# Fitting a minibinder to an archaeal Roadblock/LAMTOR2 protein

The surface this binder is to cover consists of a helix, the loop that follows it and a neighbouring β-strand, with a mixture of nonpolar, small polar and charged side chains. It belongs to a Roadblock/LAMTOR2 domain-containing protein from Euryarchaeota, and the sequence here may be just one domain of that protein.

Target sequence: MIERLVADMKKIEGIAHVGIIEGSNPIISDMPPEESKVLSKTVTEIYKVSEETAKSTGMGNLEQILISGFEGKMIIAKSGDFLVGVITETKVNLGLIRLKLRSILRELKGEKK

Starting design, a 70-residue minibinder: MKKYKFTVEFFYSDPPVDGDPDELARRLIAASRDSIKEAQKLKKKTKDEVVAAIYQGFINAYEDEIKEVQ

Co-folded model of the target and the binder:
């Protein structure tokens, strides 16, 4: 199920990479293992720091980080112990990406309470 | 000089918290300064120029948040 949702996202024009991280480790990645491990640790550290900042200020729960650069974008979102990362080209349909991202996040959350 | 520049945006789930604006601003400044220090440390550890530029993007975003509340 989750692998199909990831594959569907990768069909969107402008998607370069889609990955899922559990506990700082890449569990789904379309990148070489060495790069995937480094990026997964980096993303986990960045999200942790940002999440702690949000909690300290009382601004609410951090839902998503968007990193925009000259060559592309990275979108990071959390579901429980999972982080989902999407790397894209600069010109992409962010609305469509966020819709499919919501499906992935919901699948990772599962139906448990 | 290579120019990797990143803009960082944060998205939150809840509406703004009711409270004392001055206390909320002080908390934001302190937390943002702590996050800058951690991002600077992480930036120094990496050998990857792109990853370093991403950390600089986070530093810039937190610096901008501090400016907005001062």
């Amino acid at each position: 199920m989750i692998e199909r949702l990831v594959a569907d996202m990768k069909k969107i024009e402008g998607i370069a990479h889609v990955g899922i991280i559990e506990g700082s480790n890449p569990i789904i990645s379309d990148m070489p293992p060495e790069e995937s491990k480094v990026l997964s640790k980096t993303v986990t550290e960045i999200y942790k720091v940002s999440e702690e900042t949000a909690k300290s200020t009382g601004m609410g729960n951090l839902e998503q980080i968007l990193i925009s650069g000259f060559e592309g974008k990275m979108i990071i979102a959390k579901s429980g112990d999972f982080l989902v990362g999407v790397i894209t080209e600069t010109k992409v349909n962010l609305g469509l990406i966020r819709l499919k991202l919501r499906s992935i996040l919901r699948e990772l959350k599962g139906e448990k309470k | 000089m290579k120019k990797y520049k990143f803009t960082v945006e944060f998205f939150y789930s809840d509406p703004p918290v009711d409270g004392d604006p001055d206390e909320l601003a002080r908390r934001l400044i302190a937390a943002s300064r702590d996050s800058i220090k951690e991002a600077q440390k992480l930036k120094k550890k990496t050998k990857d120029e792109v990853v370093a530029a991403i950390y600089q993007g986070f530093i810039n975003a937190y610096e901008d948040e501090i400016k907005e509340v001062q």

On the target, the helical part of the site runs from Val38 to Thr57, the loop from Gly58 to Leu62 and the strand from Glu63 to Ser68. The binder has a strand and two helices of interest, and the starting design cannot be placed on the target with confidence.

All structures and effects on binding described here come from a model's assessment of the interface, and none is measured. Each variant is compared with the parent, the best design up to that point. Substitutions always refer to the binder.

## 1. V17I and I54K

V17I slightly enlarges a loop residue, and I54K puts a positive charge on the second helix. With the parent's position uncertain, neither old residue has a known partner on the target.

Predicted binding is reduced, and the variant has no dependable placement either. Lysine might be a poor replacement for a nonpolar helix residue, but there are no contacts to support an explanation.

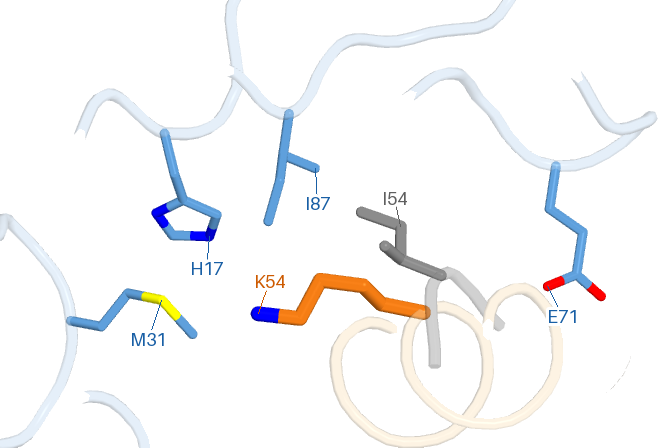
I54K with the old binder laid onto the new pose, showing the old side chain in gray, the new one in orange and target His17, Met31, Glu71 and Ile87 in blue. Dashes in these pictures mark polar contacts in a single prediction; the text follows the consensus of the predictions, so the two can differ.

## 2. Y12F, A31L and Y62E

These substitutions remove a hydroxyl from the binder's strand, add bulk to its first helix and exchange a ring on its second helix for an acid. No contacts can be assigned to the old residues.

The predicted effect is negative. The complex remains uncertain, so the cause cannot be traced.

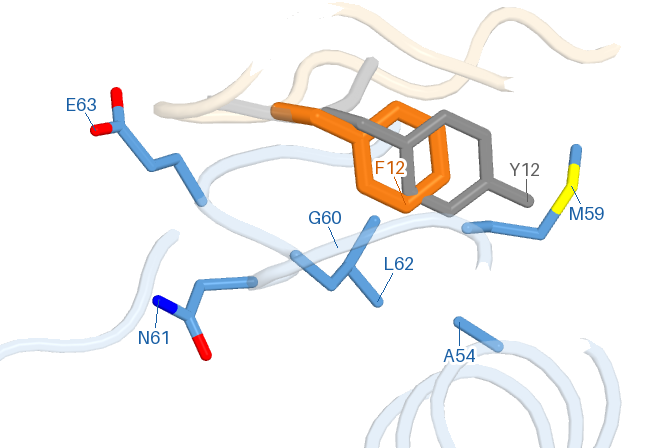
Y12F near target Ala54 and the stretch from Met59 to Glu63.

## 3. V8L and I54Y

Binder Val8, in the strand, and Ile54, in the second helix, both give way to larger side chains. Neither has an established target contact.

The modelled interaction gets weaker. The extra bulk brings no well-defined binding arrangement, and the reason for the decline is unclear.

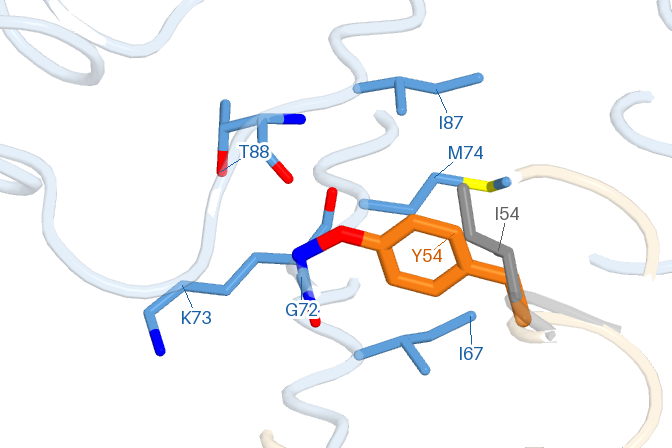
I54Y with the old binder laid onto the new pose, alongside target Ile67, Gly72, Lys73, Met74, Ile87 and Thr88.

## 4. F10H, Y12W and L28H

Polar histidines replace binder Phe10 in the strand and Leu28 in the first helix, while Tyr12 takes a larger ring. The parent again offers no reliable contacts for comparison.

The combination is predicted to be damaging, and its placement is still unresolved. A comparison between two such uncertain models says little about any single position.

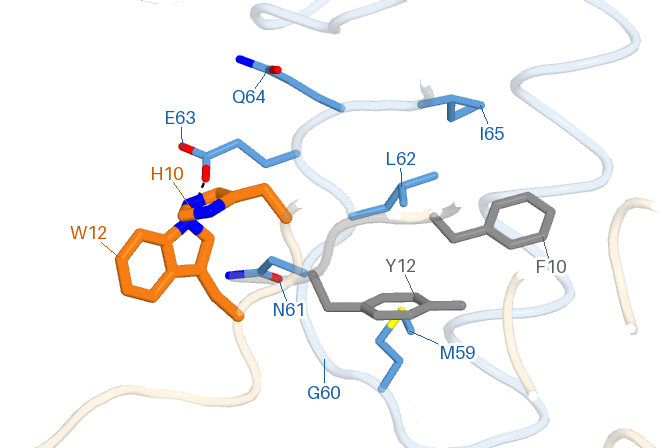
Y12W and F10H beside the target segment from Met59 to Ile65.

## 5. S13H and F58I

S13H adds an imidazole ring to the loop just after the binder's strand. F58I replaces a ring on the second helix with a smaller, branched side chain. Neither old residue has a known partner.

Predicted binding is greatly improved, and the binder now has a well-defined position. His13 makes a backbone hydrogen bond with target Asn61 and rests against Glu63, while Ile58 only grazes target Ile46 and Ser50. The binder's strand pairs with the target's strand, and its helices lie against the target's helix.

Histidine may help seat the end of the strand, or removing the phenylalanine may let the helices approach. The two effects cannot be separated, and both substitutions pass into the new parent.

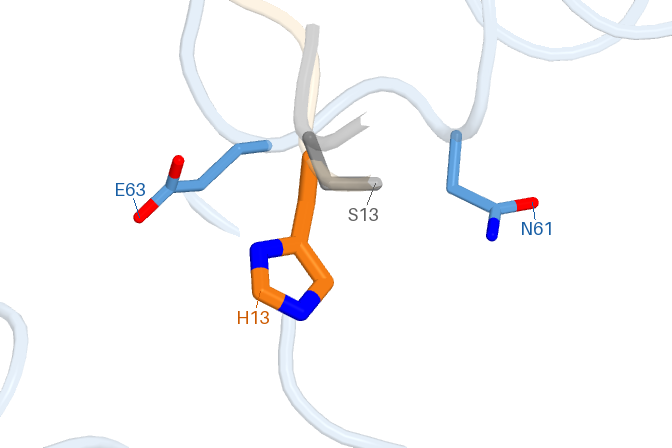
S13H next to target Asn61 and Glu63.

## 6. F10L and Y62F

Binder Phe10 reaches from the strand to target Ser50, Leu62 and Ile65, between the target's helix and strand. Binder Tyr62, on the second helix, lies against target Thr53 and hydrogen-bonds to it.

The modelled interaction gets much weaker, and the binder loses its defined position. Leucine may fill the space less well than a ring, and phenylalanine cannot make tyrosine's hydrogen bond. Either change could contribute.

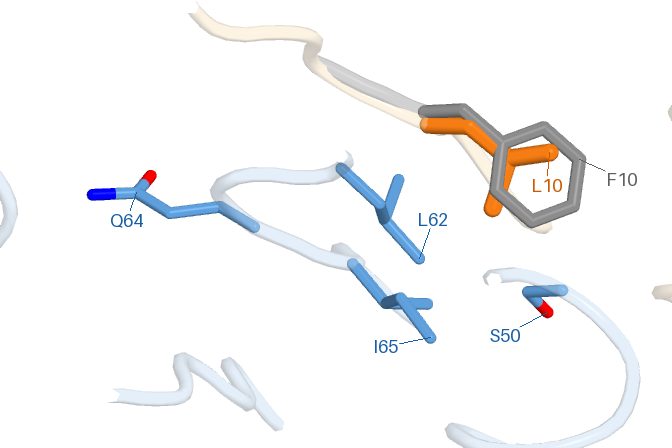
F10L among target Ser50, Leu62, Gln64 and Ile65.

## 7. T7H, Y12I and L42F

Binder Thr7 pairs through its backbone with target Ser68. Further along the strand, Tyr12 spreads across target Ala54, Met59, Asn61 and Leu62. Leu42, on the binder's first helix, touches target Glu45.

The predicted effect is strongly negative, leaving no trustworthy view of the new contacts. Y12I is a plausible suspect, since a short branched side chain cannot cover the same area as a tyrosine ring, but this variant does not isolate it.

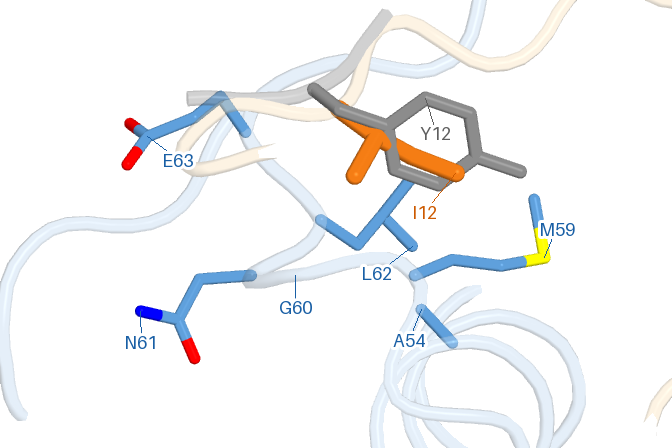
Y12I facing target Ala54 and the residues from Met59 to Glu63.

## 8. S35A and Y62F

Binder Ser35, on the first helix, and Tyr62, on the second, both touch and hydrogen-bond to target Thr53. Each substitution removes a hydroxyl.

Predicted binding is sharply reduced, and the placement becomes uncertain. Taking both polar partners from Thr53 at once may be too costly. Y62F also appears in variant 6, which casts suspicion on it without testing it alone.

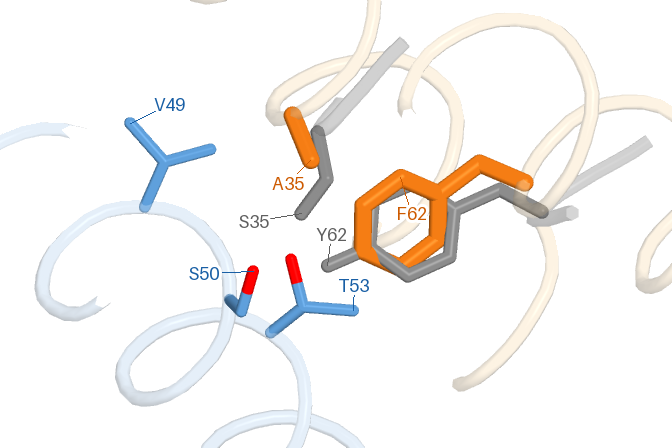
Y62F and S35A around target Val49, Ser50 and Thr53.

## 9. Y12A and E65Y

Y12A cuts the ring that covers target Ala54, Met59, Asn61 and Leu62 down to a methyl group. E65Y adds a ring on the binder's second helix, where Glu65 just brushes target Met59.

This pair is predicted to be highly damaging, and the model no longer settles on a complex. The likeliest reading is that alanine leaves the target's loop uncovered and a tyrosine elsewhere does not compensate, though E65Y may carry its own cost.

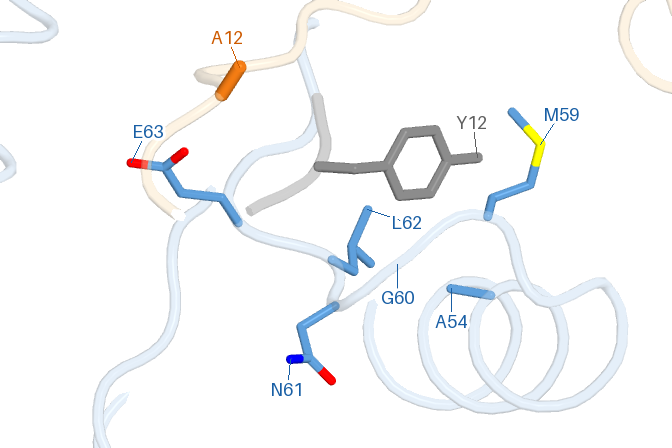
Y12A with the variant laid onto the parent's pose, showing target Ala54 and Met59 through Glu63.

## 10. E9Q and F10L

Binder Glu9 lies against target Leu66 and pairs with its backbone, and E9Q removes its charge. Its neighbour Phe10 contacts target Ser50, Leu62 and Ile65.

The modelled interaction gets far weaker, although the contacts can still be read. Gln9 keeps those of glutamate, while Leu10 holds target Leu62 and Ile65 but no longer reaches Ser50. Binder Glu38 and Leu42 gain packing against target Val49, whereas binder Val17 leaves target Gly58 and binder Leu28 leaves target Thr57.

This suggests that the smaller side chain lets the binder shift away from the target's loop. It fits variant 6, although the lost charge could also matter.

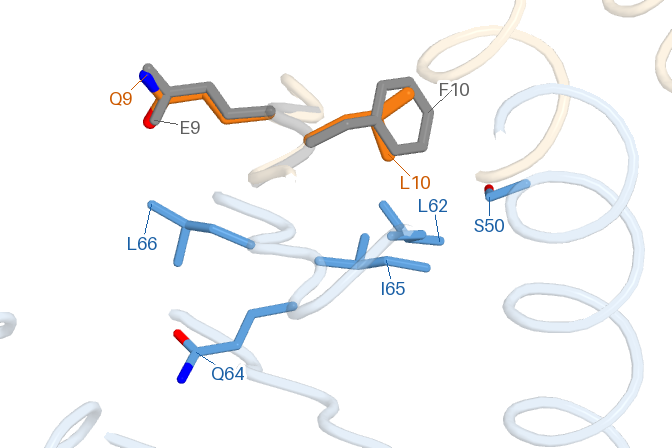
F10L and E9Q with target Ser50, Leu62, Gln64, Ile65 and Leu66.

## 11. F6E and H13D

These substitutions put an acid at each end of the binder's strand. Phe6 sits against target Ile67 and Gly69, and His13 meets target Asn61 and Glu63.

The predicted effect is negative and large, with no reliable placement remaining. Glutamate is a poor match for the nonpolar Ile67, and aspartate may be repelled by Glu63. Both explanations are reasonable, and neither is tested separately.

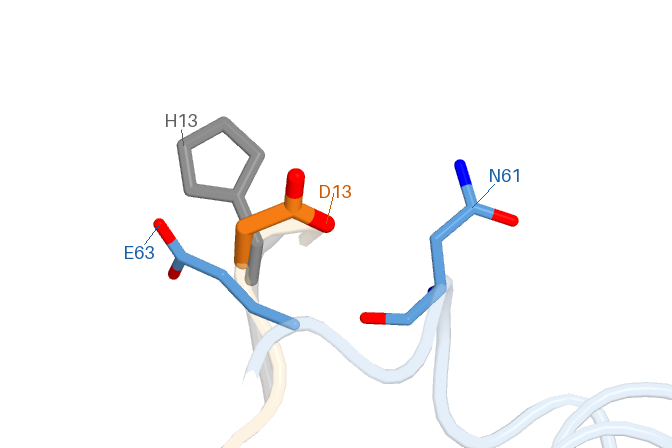
H13D beside target Asn61 and Glu63.

## 12. T7H, E38R and V51A

Binder Thr7 has its backbone bond to target Ser68. Glu38, on the binder's first helix, makes only slight contact with target Val49, and Val51, on the second, touches target Thr42.

Predicted binding is improved. His7 keeps the backbone bond, and Ala51 still meets Thr42. Arg38 lies along Val49 and forms a salt bridge with target Glu52. Binder Asp48 gains contact with target Val38, as does binder Tyr55 with Thr42. Meanwhile binder Ala31 leaves target Thr57, and the hydrogen bond from binder Tyr62 moves from target Thr53 to Ser50.

Reversing the charge near Glu52 is an appealing explanation, and the smaller alanine may let the helices sit closer. The credit belongs to the set, and all three substitutions are carried forward.

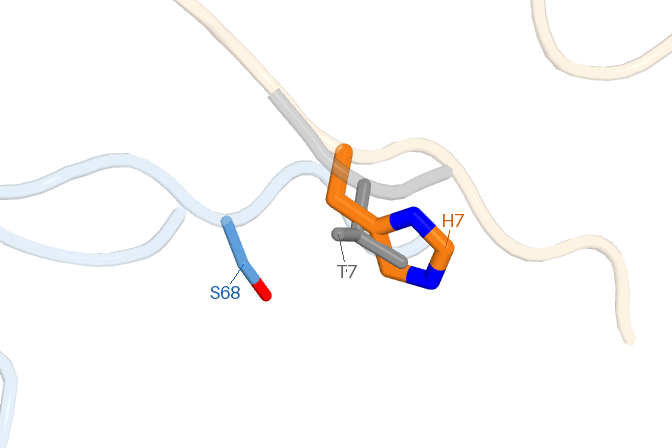
T7H alongside target Ser68.

## 13. L28I and Y55F

Binder Leu28 touches target Thr57 at the end of the target's helix. Binder Tyr55, on the second helix, covers target Thr42 and Ile46 and hydrogen-bonds to Glu45.

The modelled interaction gets weaker. Ile28 and Phe55 keep the packing contacts, but the bond to Glu45 is gone. Binder Arg38 slips off target Val49, binder Asp48 leaves target Val38, and the bond from binder Tyr62 returns to target Thr53. The hydroxyl of Tyr55 may help hold the helices in register, although L28I could share the blame.

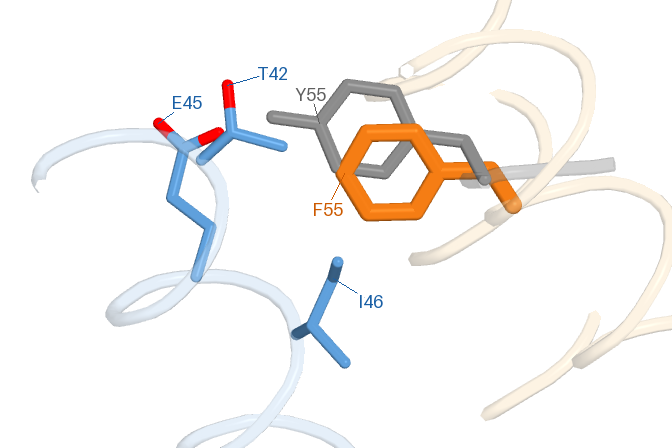
Y55F against target Thr42, Glu45 and Ile46.

## 14. H13T, L42F and I58T

In the parent, binder His13 contacts target Asn61 and Glu63, binder Leu42 touches target Glu45, and binder Ile58 rests on target Ile46.

Predicted binding is essentially unchanged, so the parent stays. Thr13 keeps the backbone pairing and the Glu63 contact, and adds a hydrogen bond to the backbone of Asn61. Phe42 still meets Glu45, but Thr58 hardly reaches Ile46. Binder Ala31, Ser35 and Ile54 lose packing against target Ser56, Thr53 and Ile46, respectively.

Gains and losses may cancel here. At least in this combination, position 13 does not need a ring.

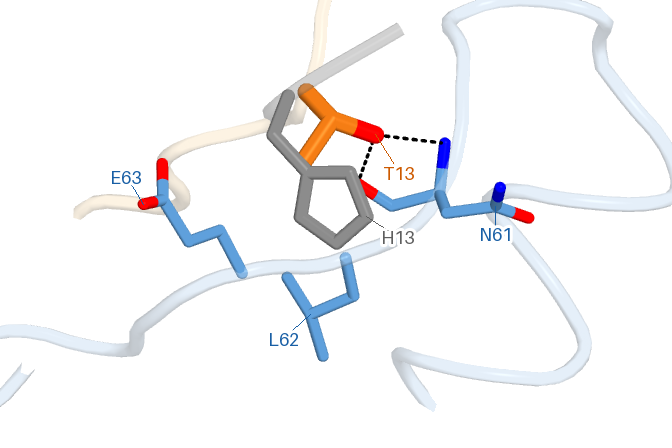
H13T with target Asn61, Leu62 and Glu63.

## 15. F11D, Y12I and L42F

Binder Phe11 pairs with the backbone of target Glu63 and Gln64, and lies against Gln64, Leu66 and Arg98. Binder Tyr12 covers target Ala54 and the loop from Met59 to Leu62, while binder Leu42 touches target Glu45.

These changes are predicted to be severely damaging, and the binder's position becomes doubtful. Aspartate could in principle pair with Arg98, but it offers Leu66 little nonpolar surface. Removing two adjacent rings probably strips too much packing from the strand.

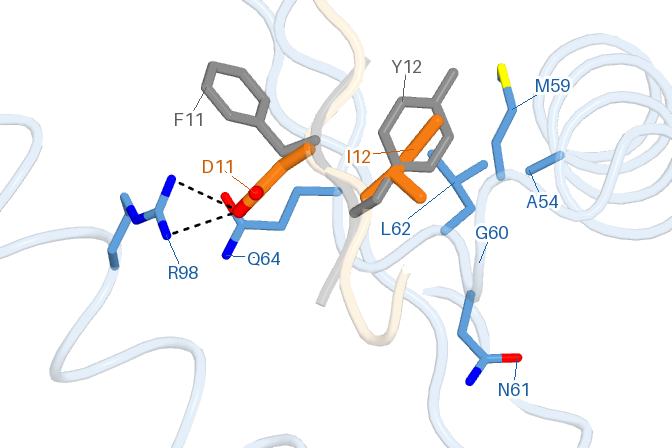
Y12I and F11D near target Ala54, Met59 through Leu62, Gln64 and Arg98.

## 16. Y12I, A39L and L42F

Binder Tyr12 and Leu42 start with the contacts just described. Ala39, on the binder's first helix, has no consistent contact with the target.

The predicted effect is negative. Leu39 reaches target Ile46 and Val49, and Phe42 stays at Glu45. Ile12 still touches the target's loop but loses Ala54. Nearby, binder His13 loses its packing against target Asn61 and Glu63, and binder Val17 loses its backbone bond to target Gly58.

The new helix contacts apparently do not offset this loosening around the loop. The result agrees with the other variants that shrink Tyr12.

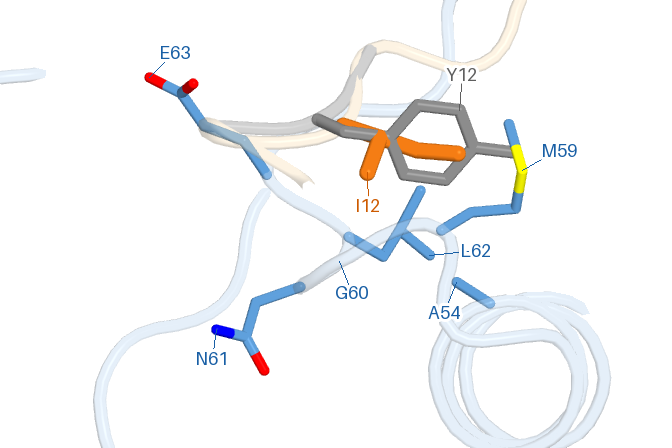
Y12I beside target Ala54 and the segment from Met59 to Glu63.

## 17. R38Q, D48E and I58V

Binder Arg38 touches target Val49 and forms the salt bridge with Glu52. Asp48, in the loop between the binder's helices, meets target Val38, and binder Ile58 contacts target Ile46.

Predicted binding is greatly reduced, and no clear arrangement survives. Glutamine cannot form a salt bridge, which may be part of the reason. Variant 14 tolerates a similarly small residue at position 58, making I58V a less obvious cause, while the role of D48E is unknown.

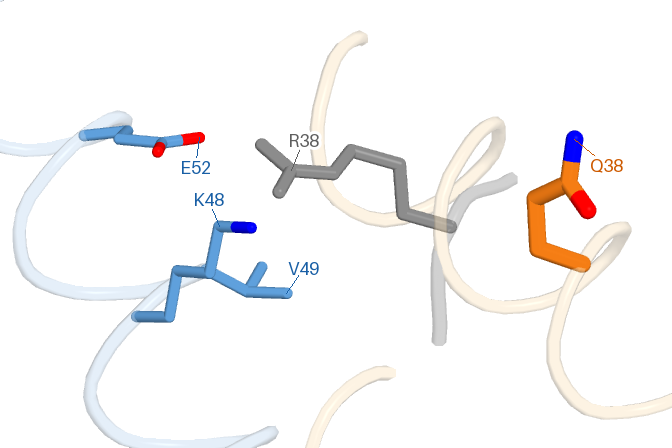
R38Q with the variant laid onto the parent's pose, next to target Lys48, Val49 and Glu52.

## 18. S35A and L42F

Both positions lie on the binder's first helix. Ser35 touches and hydrogen-bonds to target Thr53, and Leu42 contacts target Glu45.

The modelled interaction gets stronger. Ala35 stays against Thr53 without the hydrogen bond, and Phe42 stays against Glu45. No new partners appear, so the contacts do not explain the gain. Alanine's preference for helices or the broader face of phenylalanine may help.

Both substitutions appear earlier in less favorable company, which shows why a combined result cannot be assigned to each of its parts. Both are carried forward.

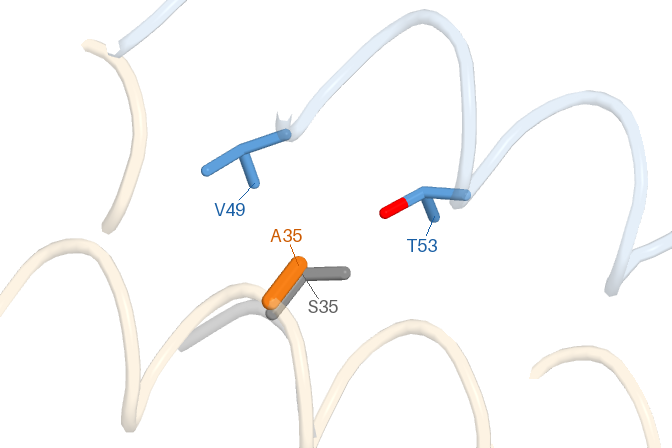
S35A near target Val49 and Thr53.

## 19. I54V and Y55H

Binder Ile54 and Tyr55, neighbours on the second helix, both lie against target Thr42 and Ile46. Tyr55 also hydrogen-bonds to target Glu45.

The predicted effect is strongly negative. Both smaller residues keep Ile46 but lose Thr42, and His55 makes no bond to Glu45. Val54 now reaches target Ile67 and binder Leu28 reaches target Met59, while binder Asp48 and Ala51 lose target Val38 and Thr42, respectively. The shorter side chains appear to let this end of the helix slide out of place.

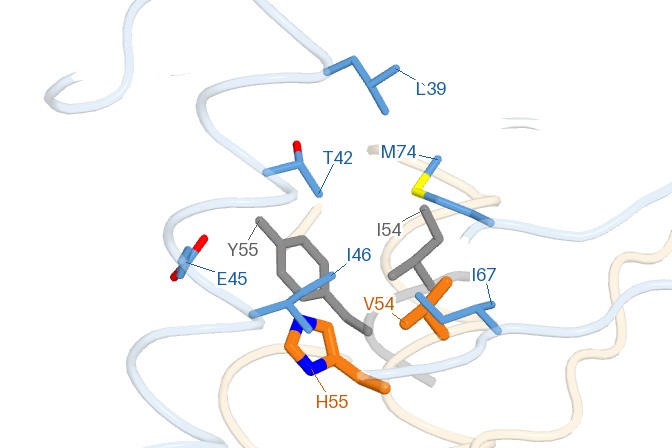
I54V and Y55H among target Leu39, Thr42, Glu45, Ile46, Ile67 and Met74.

## The resulting design and what the target favors

The best design is variant 18, which carries T7H, S13H, S35A, E38R, L42F, V51A and F58I. Its predicted binding is greatly improved over the start, and its interface is modelled with confidence.

Final sequence: MKKYKFHVEFFYHDPPVDGDPDELARRLIAASRDAIKRAQKFKKKTKDEVAAAIYQGIINAYEDEIKEVQ

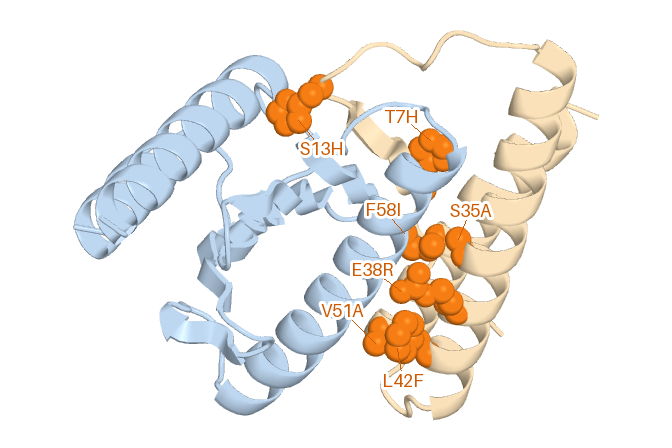
The whole final complex, with the target in pale blue, the binder in pale orange and the side chains that differ from the start as orange spheres.

The predictions favor a binder strand that pairs with the target's backbone from Asn61 to Ser68, through binder positions 7, 9, 11 and 13. These bonds accept some variety in side chains, with histidine or threonine at 7 and 13. The accompanying packing favors aromatic rings: binder Phe6 at target Ile67, Phe10 at Ser50, Leu62 and Ile65, Phe11 at Leu66 and Arg98, and Tyr12 across Ala54 and the loop.

Along the target's helix, the models favor binder Ile54 and Tyr55 over target Thr42 and Ile46, with the tyrosine hydroxyl reaching Glu45. They also favor a long positive side chain at binder position 38, facing target Glu52. Alanine fits at binder positions 35 and 51, phenylalanine at 42 and isoleucine at 58, and Tyr62 is best retained beside target Thr53.

The predictions argue against shrinking the strand's rings, placing acids at binder positions 6, 11 or 13, removing the charge at 38, or trimming positions 54 and 55. Because every variant combines substitutions, these preferences are inferences, best supported where the same pattern recurs, as it does for binder Phe10, Tyr12 and Tyr55.